# Lab notebook: a 75-residue minibinder against an HD/PDEase domain protein

The target is an HD/PDEase domain-containing protein from Bacteria candidate phyla, and the chain used here may be only one domain of it. HD domains are named for the histidine and aspartate residues that typically hold their metal ions.

Target sequence: MKIKPPAIENIIEEAIKMLVHCVEENCRNDKPLILHSLRVGFVAMGLNFPRDVVVAGILHDLVEDTNCDFETIKRYFGHEVESLVKTLTQEHIEDYKKRWQVLLEKIKKKGKHAMIIKIIDANDNLTYIPLIKSKKSIKETLWKHHFLSEELRPFLSRNQTFRDYQNHLQSTEAKLENF

The binder is a small helical protein, and the first parent sequence, meaning the best design so far, is the starting one.

Starting binder sequence: MEEYESVNKKLTFRSKSSIKKALKLAYKAYKNSDGEISERAKLDVEIILYIASLHFGEEEAEKLLEEVKKEVDND

Predicted starting complex, target first:
């Protein structure tokens, strides 16, 4: 096990510190947000993504789930990180399917790195599906994953991270059917 | 996994004892699981070690890992 990944940059370390600080002060999410967000960032680092993309992966839920705002992210990390985090942040839309449609259109327009970060995030979230107690919530979550998979297939069909996600989704559904 | 995930909601990383508790839970999950759960727990061990190194330095983080390994591996 490694204590520190190779080539970790000061800006990435600052993003980790901001994540830990903000979540420990105020968090509106029931999942282990610190570990989830850092897994997204560490996976992105392992794929040799640009520093701004890695930082956006670490911070992708920060505005949604804490009291941190986009202006603070821009001040500390610059406009590109802010733009990526905005792209990855859901709009306030009441209809569940419309909310996901709008989000994914932003991500497609932003480009391949934003799409792959979303796949890494979604792949990590698959692990939580067996913990969901509500049939309605399971249905909505599975719809979301299939929507994401089908909408991104034209862009990512040859991408190994995307293929691994599709396999993980299929395996997750098989486990749910056997319970 | 449910115990590990439930405890993770309340984890803090501000003290050595809190970080050791988190590290022990992740390492235990890594040792006692297989497949996707084990791989995820392995990544969590790496992340918690990194947080520990930020607070105490790499030497102290490494000592903490060896303590946890001894405690878990001897159970």
């Amino acid at each position: 096990m490694k204590i520190k990944p190779p080539a970790i940059e000061n800006i990435i370390e600052e993003a980790i510190k901001m994540l830990v600080h903000c979540v420990e002060e105020n968090c509106r999410n029931d999942k282990p947000l610190i570990l989830h967000s850092l897994r997204v960032g560490f996976v992105a680092m392992g794929l040799n993504f640009p520093r701004d993309v890695v930082v956006a992966g670490i911070l992708h839920d920060l505005v949604e789930d804490t009291n941190c705002d986009f202006e603070t992210i821009k001040r500390y990390f610059g406009h590109e990180v802010e733009s990526l985090v905005k792209t990855l942040t859901q709009e306030h839309i009441e209809d569940y399917k419309k909310r996901w449609q709008v989000l994914l259109e932003k991500i497609k327009k932003k480009g391949k790195h934003a799409m792959i970060i979303k796949i890494i995030d979604a792949n990590d979230n698959l692990t939580y599906i067996p913990l969901i107690k509500s049939k309605k919530s399971i249905k909505e979550t599975l719809w979301k994953h299939h929507f994401l998979s089908e909408e991104l297939r034209p862009f990512l069909s040859r991408n190994q991270t995307f293929r691994d996600y599709q396999n993980h989704l299929q395996s997750t559904e098989a486990k749910l059917e056997n319970f | 996994m449910e115990e590990y995930e439930s405890v993770n909601k309340k984890l803090t990383f501000r003290s050595k004892s809190s970080i050791k508790k988190a590290l022990k839970l992740a390492y235990k999950a890594y040792k006692n699981s297989d497949g996707e759960i084990s791989e995820r727990a392995k990544l969590d061990v790496e992340i918690i070690l990194y947080i520990a190194s930020l607070h105490f330095g790499e030497e102290e983080a490494e000592k903490l890992l060896e303590e946890v390994k001894k405690e878990v591996d001897n159970d």

The structures and the effects on binding below are all a prediction model's reasonable guesses; nothing here has been measured.

The site is mostly helical. Its middle is a stretch of the target running from Ile34 to Val43, where oily residues (Leu35, Leu38, Phe42) sit alongside the positively charged Arg39. Around it lie the acidic Glu13, Glu24 and Glu25, the basic Lys17, a chain-start segment with Met1, Ile3 and Pro5, and a patch with Thr127, Tyr128, Pro130 and Leu131. In the starting model, binder helix 3 covers much of the middle, while helix 1 and the loop after it reach toward the edges.

## R14F with L54V

It seems that the R14F and L54V variant is predicted to bind the target far less strongly than the parent sequence, which stays unchanged. In the parent, the binder's Arg14, in the loop after helix 1, forms a salt bridge with the target's Glu24. Leu54, on helix 3, packs against the target's Glu13 and Lys17. For the variant, the model finds no dependable placement of either new side chain, so its contacts can't be read. Phe14 has no charge to pair with Glu24, which may contribute, but the two swaps come together and neither can be blamed alone.

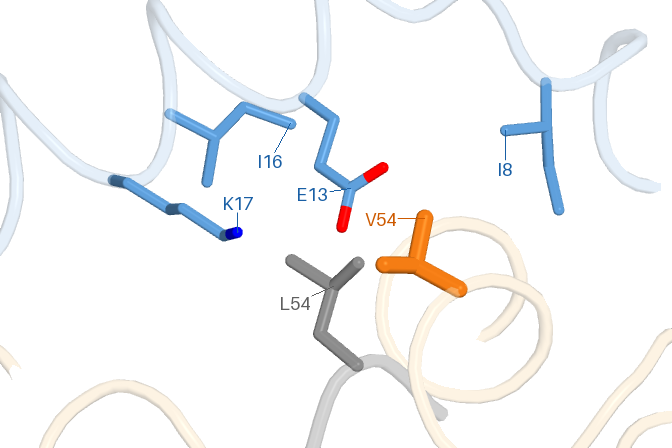
L54V, with the old side chain in gray, the new one in orange and the target's Ile8, Glu13, Ile16 and Lys17 in blue. Throughout, dashed lines are the polar contacts of just the one model drawn; some don't hold up in repeat predictions, and the text doesn't count them.

## I51L

I51L is predicted to strengthen binding to the target, and it carries forward into the parent sequence. Position 51 is on binder helix 3, facing the target's Leu38. Both the old isoleucine and the new leucine pack on Leu38, so the contact itself hardly explains the gain. The two side chains are equally oily and differ only in shape, and a better fit is a possible reason. Elsewhere, the binder's Met1 gains a contact with the target's Thr127, while the binder's Thr12 loses a hydrogen bond to Glu24.

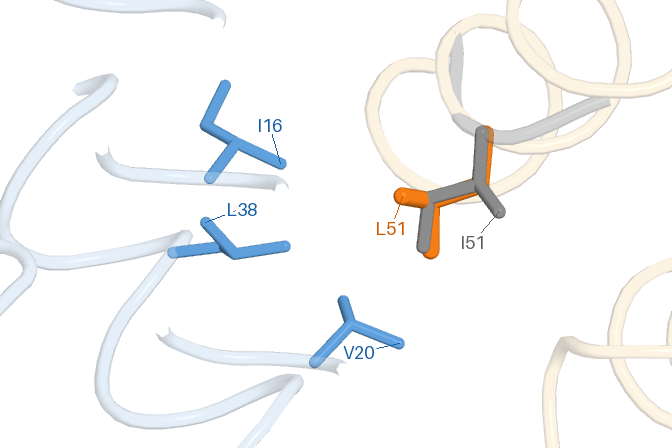
I51L beside the target's Ile16, Val20 and Leu38.

## T12D with E36F

The T12D and E36F form of the binder is predicted to grip the target about as tightly as the parent sequence, and neither swap is kept. Thr12, in the loop after helix 1, only grazes the target's Glu24, and Asp12 has no lasting contact there. That would fit two negative charges being poor neighbors. On helix 3, Glu36 packs on the target's His168; Phe36 keeps that contact and adds Thr127. Several helix 1 contacts with Thr127, Tyr128 and Leu131 disappear. Gains and losses may offset each other, but the pair can't be separated here.

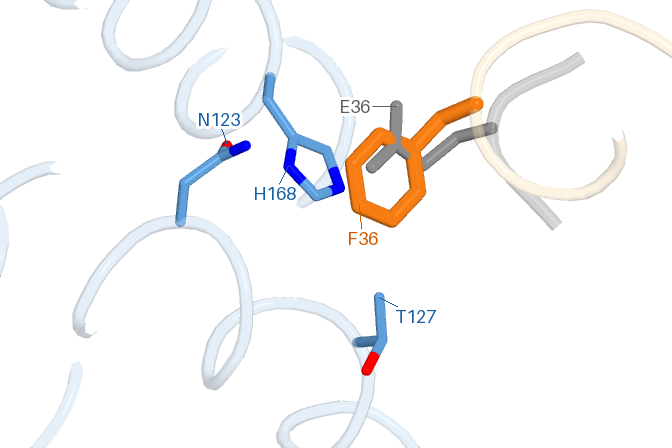
E36F beside the target's Asn123, Thr127 and His168.

## Y50I

It seems that the Y50I variant is predicted to bind the target about as strongly as the parent sequence, so Tyr50 stays. This helix 3 residue packs on the target's Ile8, Glu13, Ile16 and Phe42, and hydrogen-bonds to Glu13. Ile50 cannot make that side-chain hydrogen bond. It keeps Ile8 and Phe42 and picks up Pro5 and Pro6, an oily set that suits an oily side chain. A plausible reading is that the new greasy contacts make up for the lost polar one.

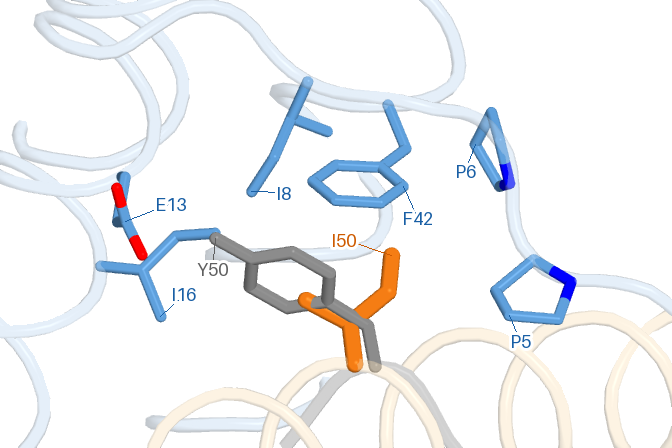
Y50I beside the target's Pro5, Pro6, Ile8, Glu13, Ile16 and Phe42.

## I47V

I47V is predicted to weaken binding to the target, and the parent sequence keeps its isoleucine. Ile47 lies on helix 3 over the middle of the site, packing on the target's Leu38, Arg39 and Phe42. Val47 still meets Leu38 and Phe42 but no longer Arg39. Valine is the smaller side chain, so it probably fills this surface less well. The binder's Arg14 also loses its packing on the target's Glu24, while Leu49 gains contacts with Lys4 and Pro5 that do not appear to compensate.

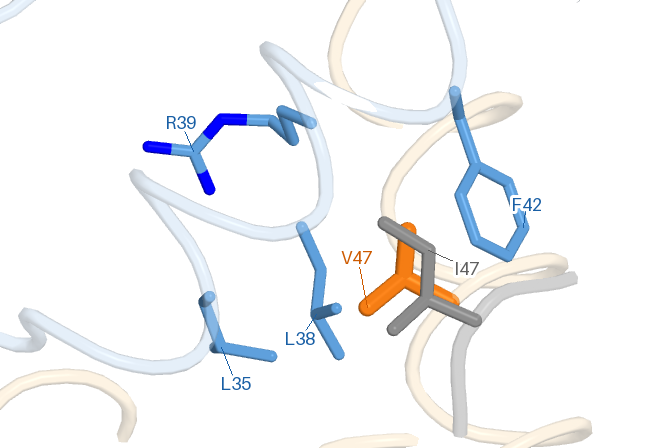
I47V beside the target's Leu35, Leu38, Arg39 and Phe42.

## E5L with E36F

The E5L and E36F form of the binder is predicted to grip the target more tightly, and both swaps join the parent sequence. On helix 1, Glu5 packs on the target's Tyr128 and Leu131; Leu5 packs on Pro130 and Leu131 instead. On helix 3, position 36 packs on His168 before and after. Leucine suits the oily Pro130 and Leu131 better than a charged glutamate does, which may explain part of the gain. The improvement comes even though the binder's Arg40 loses a salt bridge with Asp124 and a hydrogen bond to Tyr128. E36F came earlier beside T12D with no clear change, but neither trial isolates it, so the credit stays shared.

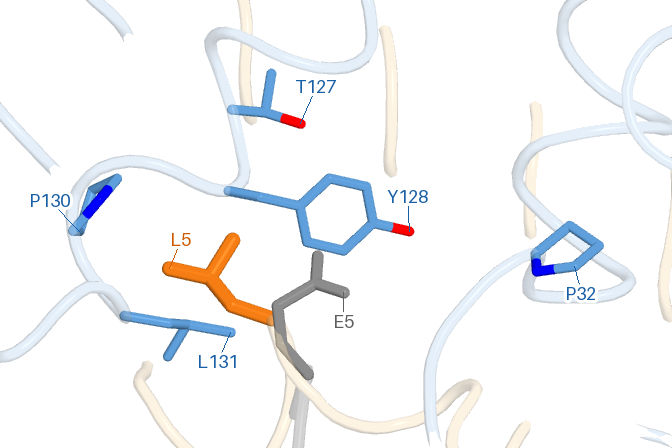
E5L beside the target's Pro32, Thr127, Tyr128, Pro130 and Leu131.

## L11V

It seems that the L11V variant is predicted to bind the target about as strongly as the parent sequence, and Leu11 remains. This residue sits in the loop after helix 1 and packs on the target's Leu35. The smaller valine loses that contact. Nearby, however, the binder's Phe13 takes up packing on Leu35, and Thr12 gains a hydrogen bond to Glu24. Leu5 and Asn8 each lose a contact in turn. The loop's neighboring residues may be covering for the shorter side chain.

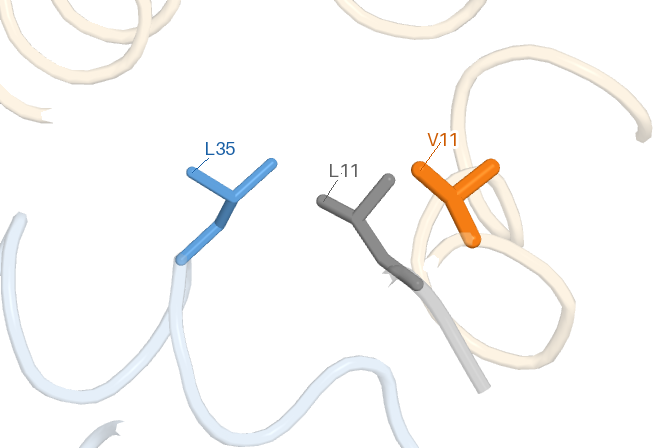
L11V beside the target's Leu35.

## E2S

E2S is predicted to leave binding to the target essentially unchanged, so the parent sequence keeps Glu2. Near the start of helix 1, Glu2 packs on the target's Leu131 and forms a salt bridge with Lys133. Ser2 is uncharged and short; it loses the salt bridge and leaves only a light touch on Leu131. The contacts alone would suggest a cost, yet none is predicted. The likeliest inference is that this charge pair adds little to binding.

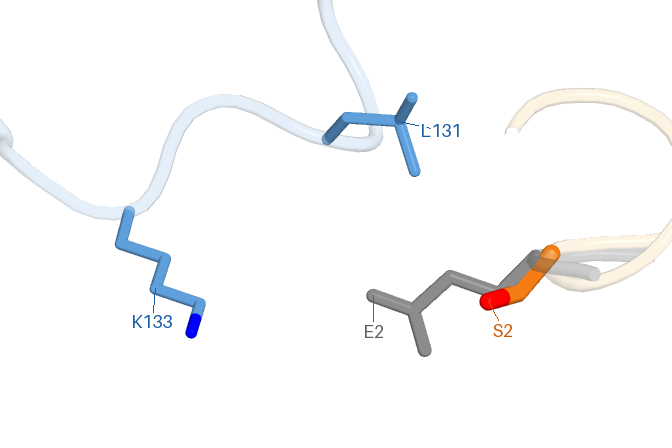
E2S beside the target's Leu131 and Lys133.

## D44S

The D44S form of the binder is predicted to grip the target less tightly, and Asp44 stays in the parent sequence. Asp44, on helix 3, packs on the target's Arg39 and forms a salt bridge with it. Ser44 keeps a hydrogen bond to Arg39 but has no negative charge to offer the positive one, which probably accounts for much of the loss. The binder's Arg40 regains its salt bridge with Asp124 and its hydrogen bond to Tyr128, without rescuing the variant. Glu2 loses its salt bridge with Lys133, though E2S suggests that matters little.

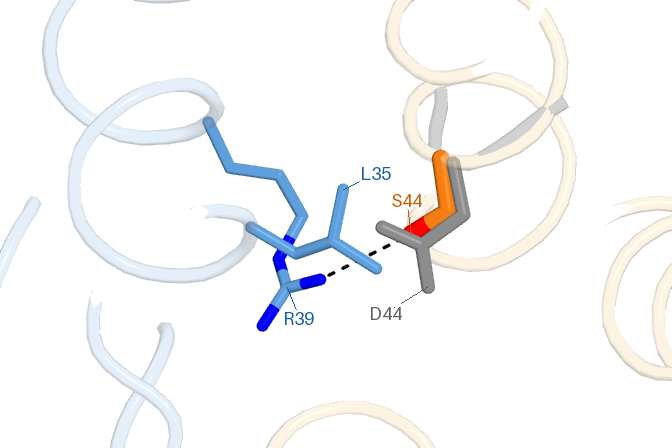
D44S beside the target's Leu35 and Arg39.

## N8D

It seems that the N8D variant is predicted to bind the target more strongly than the parent sequence, and Asp8 is carried forward. Position 8 is on helix 1, where Asn8 packs on the target's Ile34 and Leu35. Asp8 packs on Pro32 and Leu35, and its side chain hydrogen-bonds to the backbone of Leu35 and His36. Those new polar contacts are the likely source of the gain. The binder's Thr12 also regains its hydrogen bond to Glu24, while Arg40 loses its packing on Tyr128.

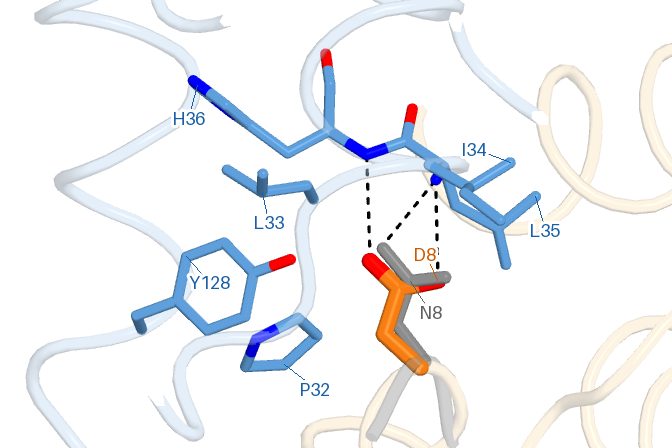
N8D beside the target's Pro32, Leu33, Ile34, Leu35, His36 and Tyr128.

## D8Y

D8Y is predicted to weaken binding to the target, so Asp8 stays in the parent sequence. Tyr8 still packs on the target's Pro32 and Leu35, but the hydrogen bonds to the backbone of Leu35 and His36 are gone. Packing alone therefore seems not to be enough at this helix 1 position. Other contacts shift too: the binder's Leu5 loses Pro130 and Arg14 loses a salt bridge with Glu25, while Arg40 gains a hydrogen bond to Tyr128.

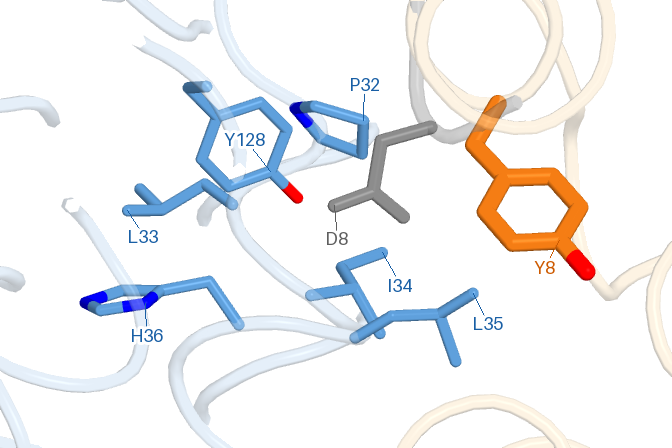
D8Y beside the target's Pro32, Leu33, Ile34, Leu35, His36 and Tyr128.

## K69E

The K69E form of the binder is predicted to grip the target about as tightly as the parent sequence, and Lys69 is retained. From helix 4, the Lys69 side chain hydrogen-bonds to the backbone of the target's Met1. Glu69 loses that bond and makes only slight contact with Met1. The reversed charge has no clear effect, which suggests that this edge contributes little.

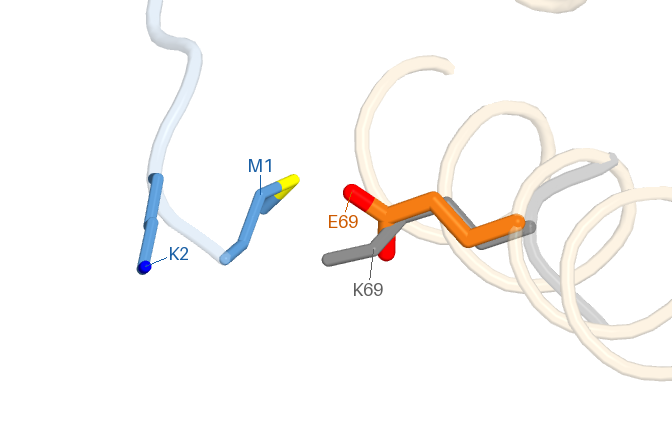
K69E beside the target's Met1 and Lys2.

## L43S with L65F

It seems that the L43S and L65F variant is predicted to bind the target about as strongly as the parent sequence, which keeps both leucines. On helix 3, Leu43 packs on the target's Arg39 and Phe42; the small, polar Ser43 keeps only Arg39. On helix 4, Leu65 just reaches the target's Ile3, whereas the larger Phe65 packs on it. One swap may be paying for the other, but the paired result can't show that.

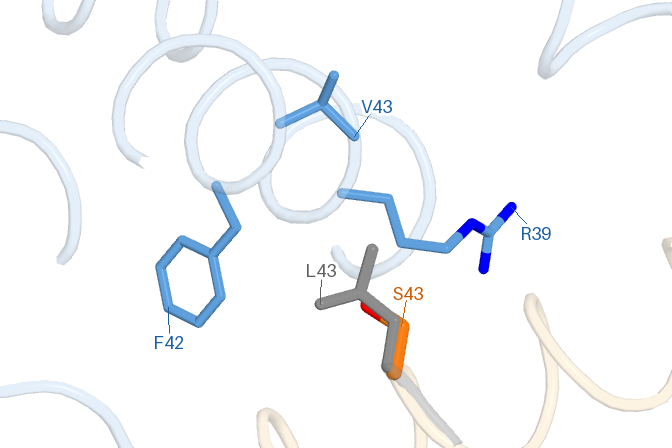
L43S beside the target's Arg39, Phe42 and Val43.

## D44N

D44N is predicted to weaken binding to the target by a large margin, and the parent sequence keeps Asp44. Asparagine is close to aspartate in size but carries no charge. Asn44 keeps a hydrogen bond to the target's Arg39 and loses the salt bridge, just as Ser44 does. Both results fit a need for negative charge here. Asp8 also loses its hydrogen bond to the backbone of Leu35, which may add to the damage.

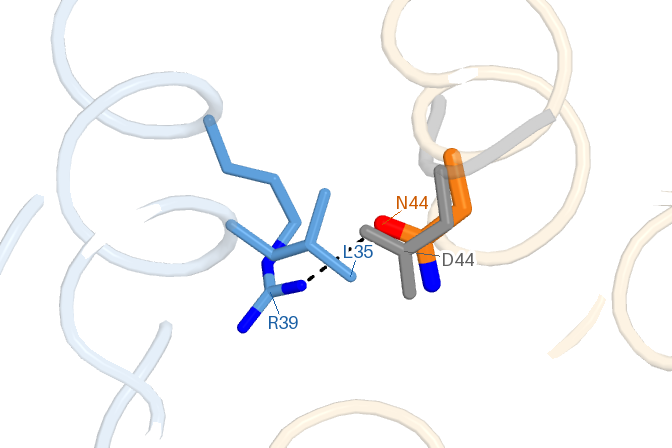
D44N beside the target's Leu35 and Arg39.

## E62Q

The E62Q form of the binder is predicted to grip the target about as tightly as the parent sequence, and Glu62 stays. On helix 4, Glu62 lies lightly against the target's Lys2, and the uncharged Gln62 lies just as lightly against Ile3. With so little contact either way, a small effect is unsurprising.

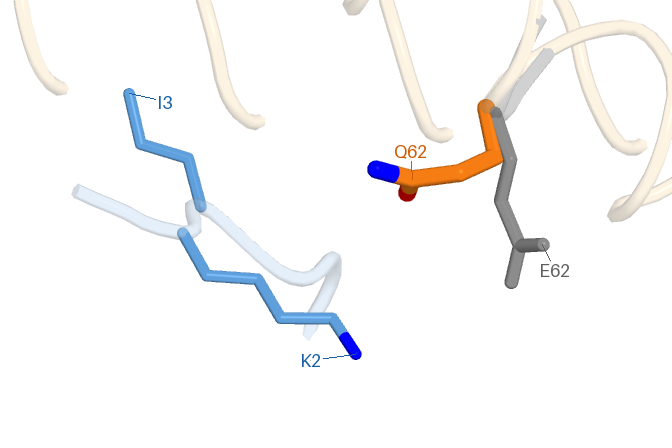
E62Q beside the target's Lys2 and Ile3.

## The best design

The overall best is the starting design with I51L, E5L, E36F and N8D. It is predicted to bind far more strongly than the starting design.

Final binder sequence: MEEYLSVDKKLTFRSKSSIKKALKLAYKAYKNSDGFISERAKLDVEIILYLASLHFGEEEAEKLLEEVKKEVDND

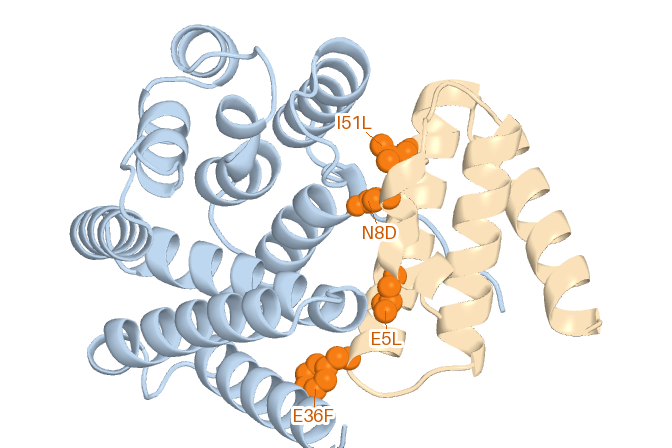
The whole final complex, with the target in pale blue, the binder in pale orange, and the side chains that differ from the start as orange spheres.

## What this target wants from a binder

The predictions favor an oily helix 3 laid over the target's Leu35, Leu38 and Phe42. Position 47 favors isoleucine over the smaller valine, and position 51 favors leucine over isoleucine. In the same helix, position 44 calls for a negative charge opposite the target's Arg39: serine and asparagine both keep a hydrogen bond there, and both are predicted to be weaker.

On helix 1, position 8 favors aspartate, which reaches the target's backbone at Leu35 and His36; asparagine and tyrosine both fare worse against it. Leucine at position 5 and phenylalanine at position 36 are favored as a pair, with their separate shares unknown.

Positions 2, 11, 50, 62 and 69 tolerate the single swaps tried, so they look like places to adjust other properties. The predictions advise against removing the charge at 44, trimming 47, or giving up aspartate at 8. Changing Arg14 and Leu54 together also looks costly, though which of them matters more remains open.